A proline near the start of one helix marks the middle of this site, its ring ready to meet nonpolar side chains. The target is a MarR/EmrR family transcriptional regulator from Mycobacteriales, or possibly one domain of it, and the design is a three-helix minibinder of 72 residues. All the structures and changes in binding described here come from computation, and none from experiment.

Target sequence: MRRERASAFDSAVHQPVRLSILAILAGGTEVDFRYLISELGLSDGNLGRHLTTLHEAGLIHLKEGYNGSRTRTWISLTPQGETAFKREAELLKPIIAAAEQL

Starting binder: MSLKERLKERKEDLKEIARELIEEIREKQKEGASEEELAELKEIAFLIIFLLIMVVGDEETRKLAEAFEELQ

Computed backbone of the complex, before any changes:
């Protein structure tokens, strides 16, 4: 059974690129690799490393699909990923609220 | 005006702050600072860079994210 740390932040989630990936996925849809590249402005290698980290942490599903003759990688949240993202968002709420005052 | 729009208007300031934070963290690491001593600076840098990724997502933001990742 996987356990989240009792500390304020989960290291798999509390990273700018990985949190951005999770935020996009939290919209409730399955997205492909190219979509994340476009939305986040990442290199293929950088995105691939972060997706591997999220997948190994159990936070995302990776699924191979086909569009004609091309293979596409589809990404979505696991239940654990949804929980981890929501916990991170709760921890960030006071900071974001303070920023809105600026 | 939404938070997103306000951050976008201030994007160049946010980039400079992120650069300064990365430089300060790097200098303190060279001086042997502990992770506890660096934690607040890293947390601030994390938040600024995350917001830049979500709101701006340009080449400079990408370079900042990579530089921050190297501090980890």
């Amino acid at each position: 059974m996987r356990r989240e740390r009792a500390s304020a932040f989960d290291s798999a989630v509390h990273q700018p690129v990985r949190l951005s990936i999770l935020a996009i996925l939290a919209g409730g849809t399955e997205v492909d690799f190219r979509y994340l590249i476009s939305e986040l402005g990442l290199s293929d290698g950088n995105l691939g490393r972060h997706l591997t980290t999220l997948h190994e942490a159990g936070l995302i599903h990776l699924k191979e699909g086909y569009n004609g003759s091309r293979t596409r990688t589809w990404i979505s949240l696991t239940p654990q990923g949804e929980t981890a993202f929501k916990r991170e968002a709760e921890l960030l709420k006071p900071i974001i609220a303070a920023a809105e005052q600026l | 005006m939404s938070l997103k729009e306000r951050l976008k208007e201030r994007k160049e300031d946010l980039k400079e702050i992120a650069r300064e934070l990365i430089e300060e963290i790097r200098e303190k690491q060279k001086e042997g600072a502990s992770e506890e001593e660096l934690a607040e600076l890293k947390e601030i840098a994390f938040l600024i860079i995350f917001l830049l990724i979500m709101v701006v997502g340009d080449e400079e933001t990408r370079k900042l994210a990579e530089a921050f990742e190297e501090l980890q």

The proline is the target's P16. In the starting model, the binder's second helix lies across it, the first helix reaches the target's C-terminus, and the third runs past a loop and a polar patch around the target's N46. Edits are always to the binder, and each trial is built on the running best and compared with it.

Trial 1 makes L3Y and E69K. L3 rests against the target's E100, while E69 hydrogen-bonds to the target's N46 and H50 and forms a salt bridge with its R49. The pair is predicted to be strongly deleterious, and no reliable bound structure emerges. Lysine cannot accept hydrogen bonds and brings a positive charge toward an arginine, which may explain the loss, though the tyrosine could contribute.

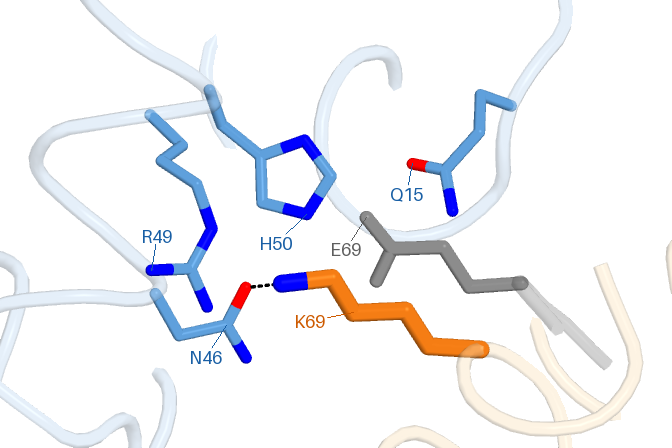
E69K beside the target's Q15, N46, R49 and H50, with the old side chain gray, the new one orange and target residues blue. Throughout, dashed lines are the polar contacts of just the one model drawn; the text goes by what most predictions agree on, which may be fewer bonds.

Trial 2 combines E43S with F50M. E43 only grazes the target's F9 and H14, whereas F50 packs against its P16, L19 and S20. These edits are expected to hurt badly, leaving the binder without a convincing placement. A flexible methionine probably covers this patch less well than a flat ring, but the two effects cannot be separated.

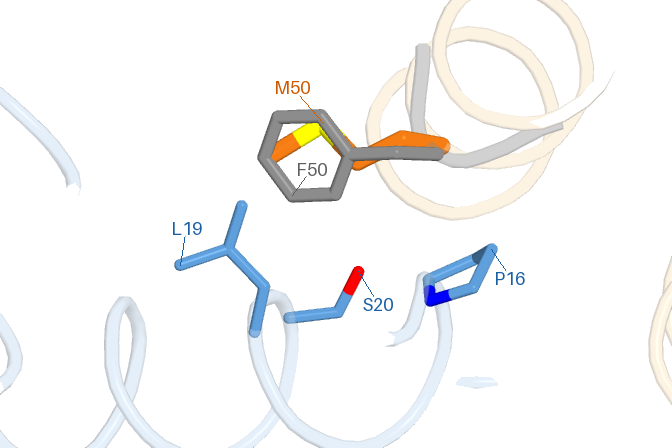
F50M with the target's P16, L19 and S20.

In trial 3, L3R replaces the leucine on the target's E100, and I53Y replaces an isoleucine on its P16 and V17. The prediction is strongly deleterious, with no trustworthy model of the complex. Tyrosine may be the wrong size and shape for the isoleucine's place, and any attraction between the arginine and E100 does not rescue the pair.

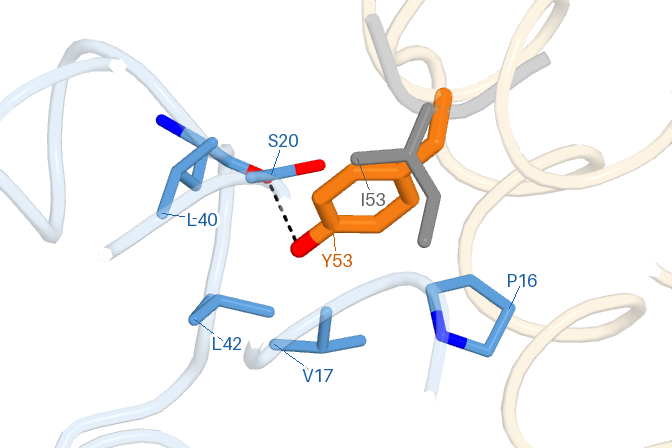
I53Y among the target's P16, V17, S20, L40 and L42.

Trial 4 is G57P alone, in the loop after the binder's second helix, where the glycine just brushes the target's G41. The edit is predicted to be beneficial and enters the running best. The new proline packs against the target's L40. It probably helps by offering nonpolar surface where there was no side chain, and it may also stiffen the loop.

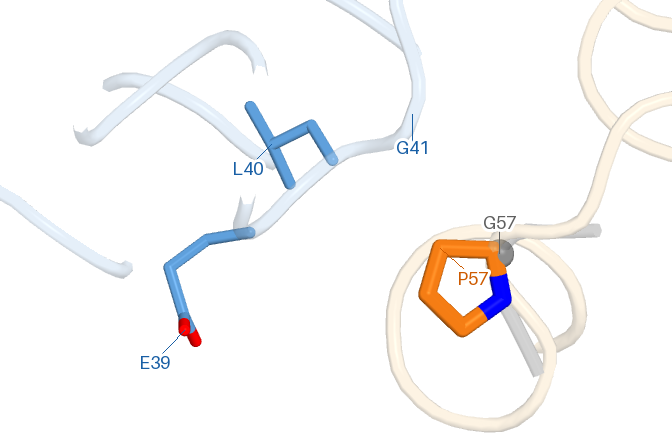
G57P next to the target's E39, L40 and G41.

Trial 5 pairs I53A with E66S. I53 sits on the target's P16 and V17, and E66 has only glancing contact with its S43 and N46. Together they are expected to hurt severely, and the bound arrangement becomes uncertain. Alanine would leave a gap over the proline. With the tyrosine result, this suggests that position 53 needs a medium-sized side chain, although neither edit is tested alone.

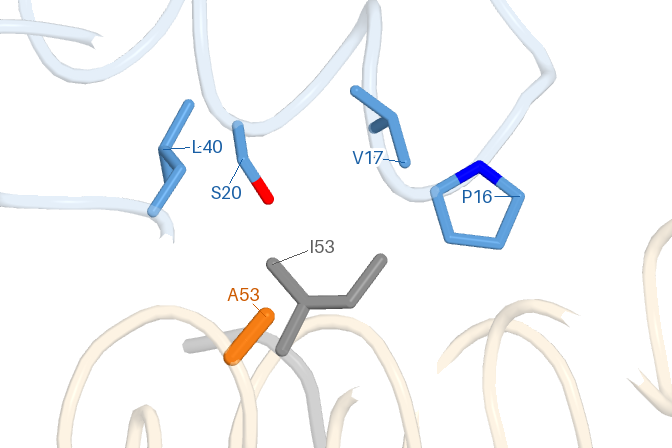
I53A with the target's P16, V17, S20 and L40.

Trial 6 makes E43P, L47K and E66H. In the running best, E43 packs against and hydrogen-bonds to the target's H14, L47 lies on its I95, and E66 skims its S43 and N46. The set is predicted to be highly deleterious and yields no dependable complex. A proline within the second helix could distort it, and lysine puts a charge against a hydrophobic surface, so there is more than one plausible cause.

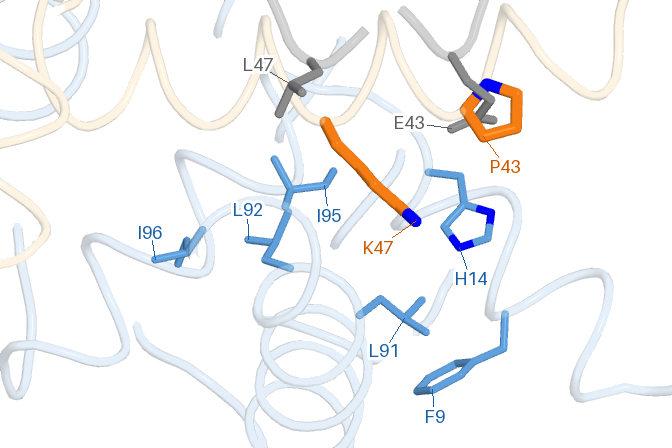
L47K and E43P near the target's F9, H14, L92, I95 and I96.

Trial 7 tries F50V and E66N, changing the ring on the target's P16, L19 and S20 and the glutamate near its S43 and N46. A large deleterious effect is predicted. The valine still meets P16 and L19 but no longer reaches S20, and the asparagine only grazes N46. The binder's E43 also loses the target's H14, and the binder's R62 stops packing on the target's L42. A smaller side chain at 50 may loosen the fit well beyond its own neighbors.

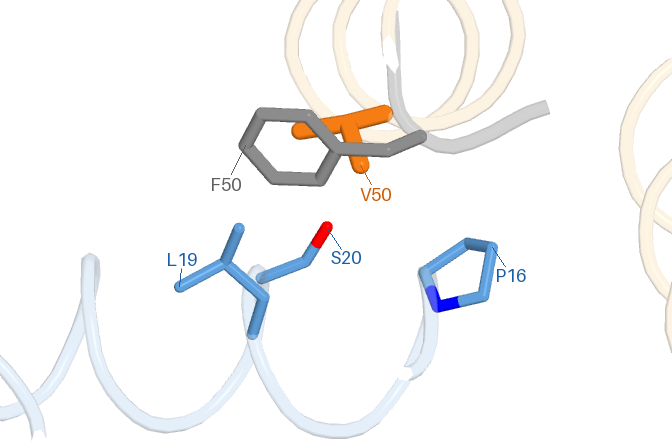
F50V against the target's P16, L19 and S20.

Trial 8 brings R6M and F46I. R6 hydrogen-bonds to the backbone of the target's E100 and packs on its L102, while F46 spans the target's H14, Q15, P16, L19 and L92. The combination is expected to hurt greatly. Methionine loses the hydrogen bond, and isoleucine keeps only H14 and P16. The binder's F50 trades the target's P16 for A23, and its P57 leaves the target's L40. New contacts from the binder's L3 and L47 do not compensate, and the pattern suggests that the binder slips without the ring at 46.

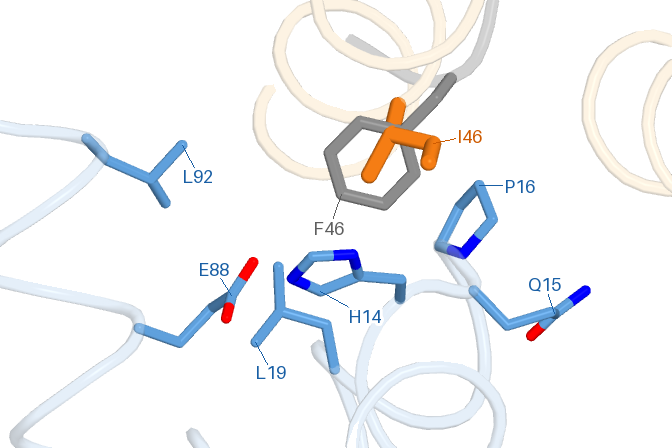
F46I with the target's H14, Q15, P16, L19 and L92.

In trial 9, L47V shortens the residue on the target's I95, and M54F enlarges the one on its S20. This is predicted to be very deleterious. The valine keeps I95, but the phenylalanine gives up S20 and makes only faint contact with the target's A23. A rigid ring may be unable to settle where methionine does, though the shorter valine could also pack less well.

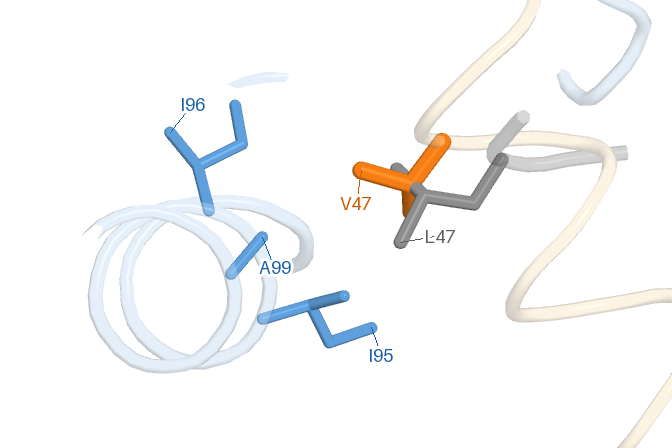
L47V near the target's I95, I96 and A99.

Trial 10 joins R6K to V55A. R6 holds the target's E100 backbone and L102, and V55 has no lasting contact with the target. The pair is expected to help, and both edits are carried forward. In this model the lysine barely reaches E100 and the alanine stays clear of the target, so the contacts do not explain the gain. Lysine does preserve a positive charge near the target's acidic C-terminus.

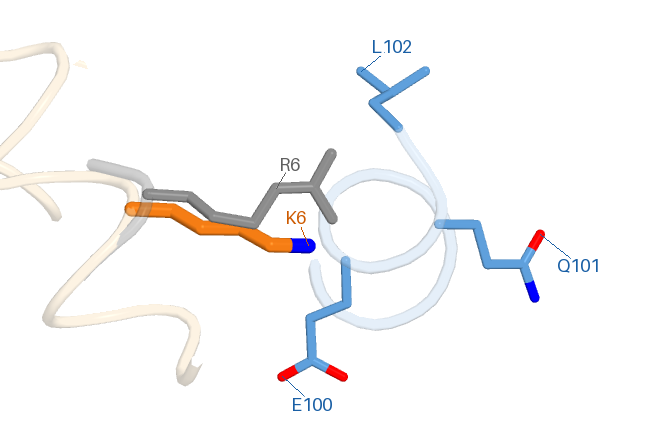
R6K by the target's E100, Q101 and L102.

Trial 11 makes L3I and E69D. L3 lies against the target's E100, and E69 hydrogen-bonds to its N46 and H50. The predicted effect is strongly deleterious. Isoleucine keeps E100, but aspartate bonds only to H50. The binder's P57 also loses the target's L40, while its M54 gains the target's A23. Aspartate has the same charge as glutamate but is a carbon shorter, so reach appears to matter at 69.

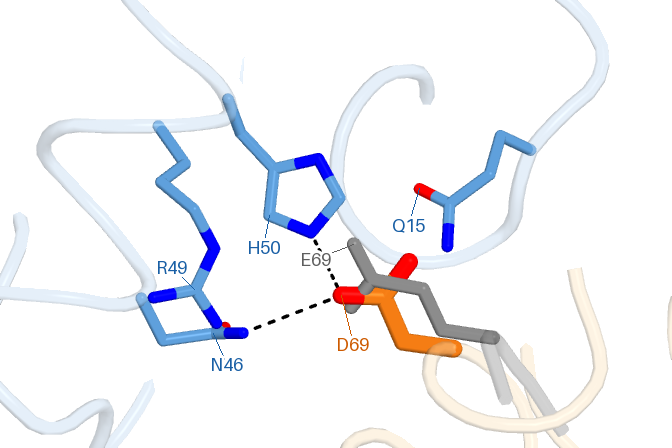
E69D facing the target's Q15, N46, R49 and H50.

Trial 12 combines E36S, P57L and R62T. E36 grazes the target's R3, P57 packs on its L40, and R62 lies along its G41 and L42. The three are expected to hurt considerably. Serine makes no steady contact, leucine retains L40, and threonine only brushes L40 and G41. A renewed salt bridge from the binder's E69 to the target's R49 does not offset this. Losing the arginine's long side chain or the proline's rigidity could each be responsible.

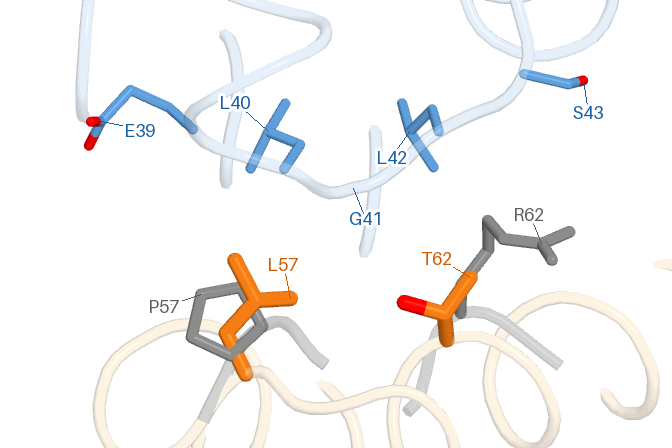
R62T and P57L along the target's E39, L40, G41, L42 and S43.

Trial 13 makes F50K and E66Q, at the ring covering the target's P16, L19 and S20 and the glutamate skimming its S43 and N46. They are predicted to be severely deleterious, and no credible docking results. Burying a charge on this largely nonpolar patch is likely to be costly. Methionine, valine and lysine at 50 all appear in poor designs, which points to the ring despite their accompanying edits.

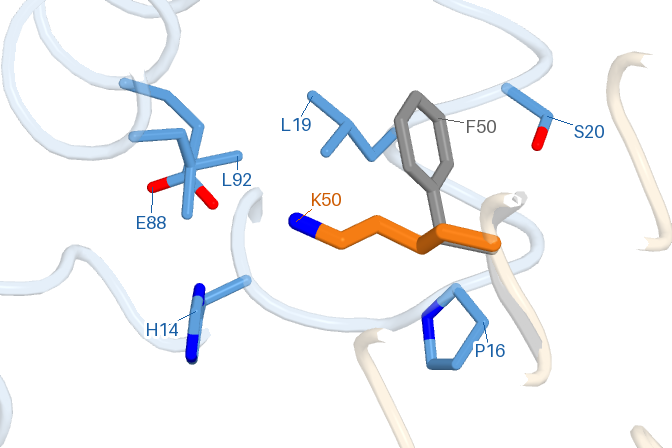
F50K laid onto the earlier design's pose, near the target's H14, P16, L19, S20, E88 and L92.

Trial 14 puts L3I with E69K, again changing the contact with the target's E100 and the hydrogen bonds to its N46 and H50. The edits are expected to hurt heavily, and the binder has no well-defined position. The same L3I still gives a bound model alongside aspartate in trial 11, so the lysine is the likely cause of that difference.

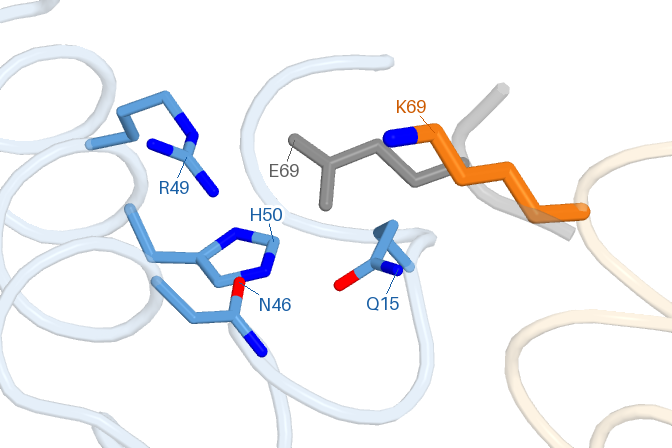
E69K with the target's Q15, N46, R49 and H50.

Trial 15 is the single edit I49V, at an isoleucine touching the target's P16. It is predicted to be neutral, and the running best keeps isoleucine. Valine also packs on P16, suggesting that the extra carbon adds little here.

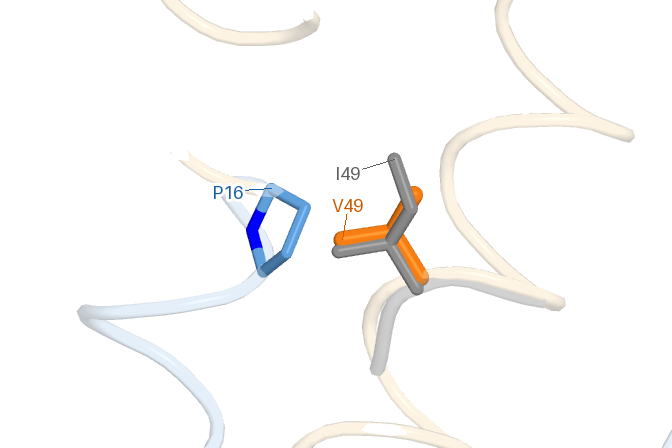
I49V beside the target's P16.

Trial 16 pairs I44P with F46L. I44 makes no steady target contact, while F46 covers the target's H14, Q15, P16, L19 and L92. The outcome is predicted to be highly deleterious. The proline stays off the target, and leucine misses L19 and L92. The binder's L47 and F50 gain the target's L92 and A23, but F50 leaves P16. Hydrogen bonds from the binder's E43 to the target's H14 and from its E69 to the target's N46 also disappear. The shift resembles that with F46I, though a proline inside the helix may add strain.

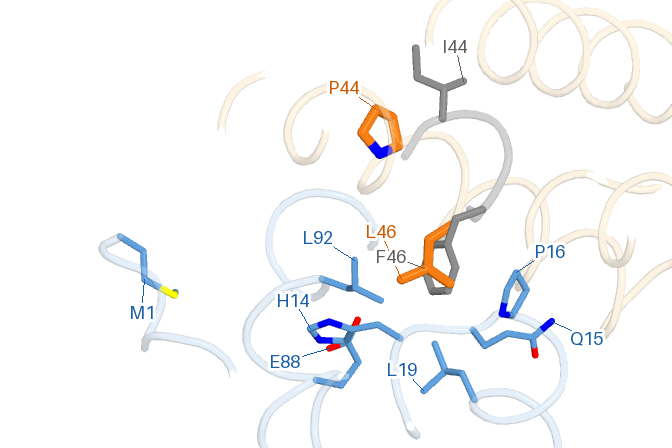
F46L and I44P near the target's H14, Q15, P16, L19 and L92.

Trial 17 makes E43L, F46M and L51A. E43 touches the target's M1 and hydrogen-bonds to its H14, F46 stretches from H14 to the target's L92, and L51 grazes its I96. This set is expected to hurt a great deal. Leucine and alanine have no steady contacts, and methionine keeps all the ring's partners except L92. The binder's L47 and F50 again pick up the target's L92 and A23, while its P57 and R62 lose the target's L40 and L42. Every replacement at 46 falls short of L92, so the ring's reach probably matters.

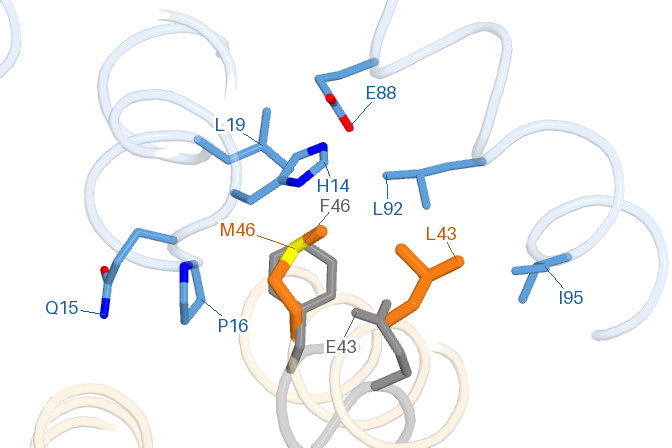
F46M and E43L with the target's H14, Q15, P16, L19, L92 and I95.

Trial 18 tries A39E and I49Q. A39 has no regular contact with the target, and I49 packs on the target's P16. The prediction is strongly deleterious. The glutamate now meets the target's R2, and the glutamine remains on P16. Since valine is tolerated at 49, a polar amide against the proline is a plausible problem, but the glutamate cannot be ruled out.

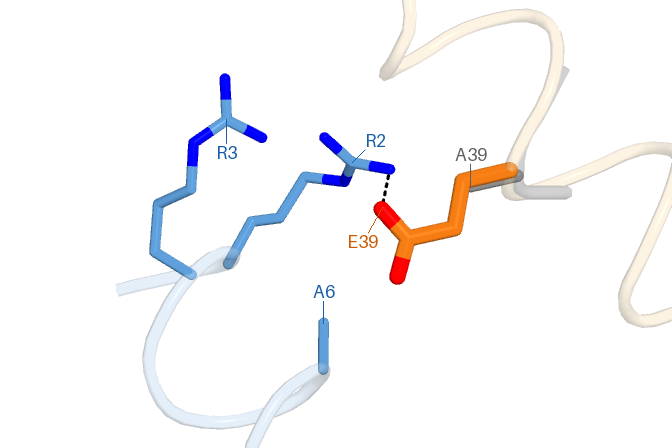
A39E near the target's R2, R3 and A6.

Trial 19 makes L7V, E12D and L38V, none at a residue in steady contact with the target. The set is predicted to be beneficial, and all three edits join the running best. The new side chains also stay off the target, so contacts offer no explanation. A small adjustment within the binder's helices is possible.

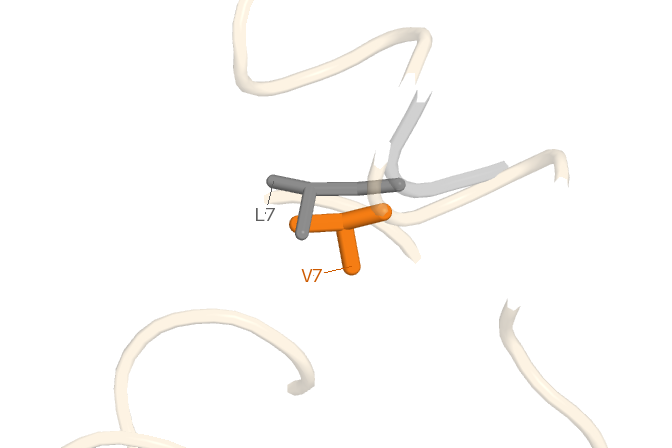
L7V, with no target residue close enough to be drawn.

The best design overall carries R6K, L7V, E12D, L38V, V55A and G57P. It is predicted to bind far better than the start, with a confidently modelled interface.

Final binder: MSLKEKVKERKDDLKEIARELIEEIREKQKEGASEEEVAELKEIAFLIIFLLIMAVPDEETRKLAEAFEELQ

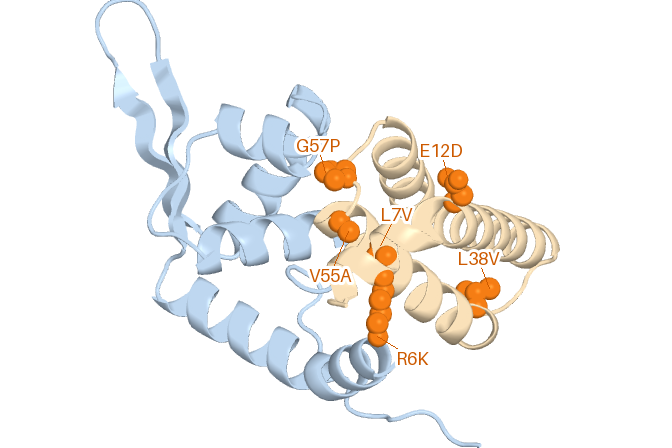
The whole final complex, with the target pale blue, the binder pale orange and the side chains that differ from the start as orange spheres.

The predictions favor a nonpolar cluster around the target's P16, formed by the binder's F46, I49, F50, I53 and F68. Phenylalanine is preferred at 46, where it reaches the target's L92, and at 50, where it covers the target's L19 and S20. Position 53 appears to need a medium-sized branched side chain, 49 accepts isoleucine or valine, and the flexible M54 suits the target's S20 and A23. Most of these preferences are inferred from combined edits.

Around that core, the models favor glutamates at binder positions 43 and 69, the first bonding to the target's H14 and the second to its N46 and H50. The binder's P57 and long R62 cover the target from E39 to L42. At the target's C-terminus, the binder's L3 packs on I96, A99 and E100, and in the final model its K6 hydrogen-bonds to the backbone of E100 and L102. The predictions argue against shrinking the central rings, putting charged or polar groups in the nonpolar cluster, placing proline inside the second helix, and shortening or reversing the charge of the side chain at 69.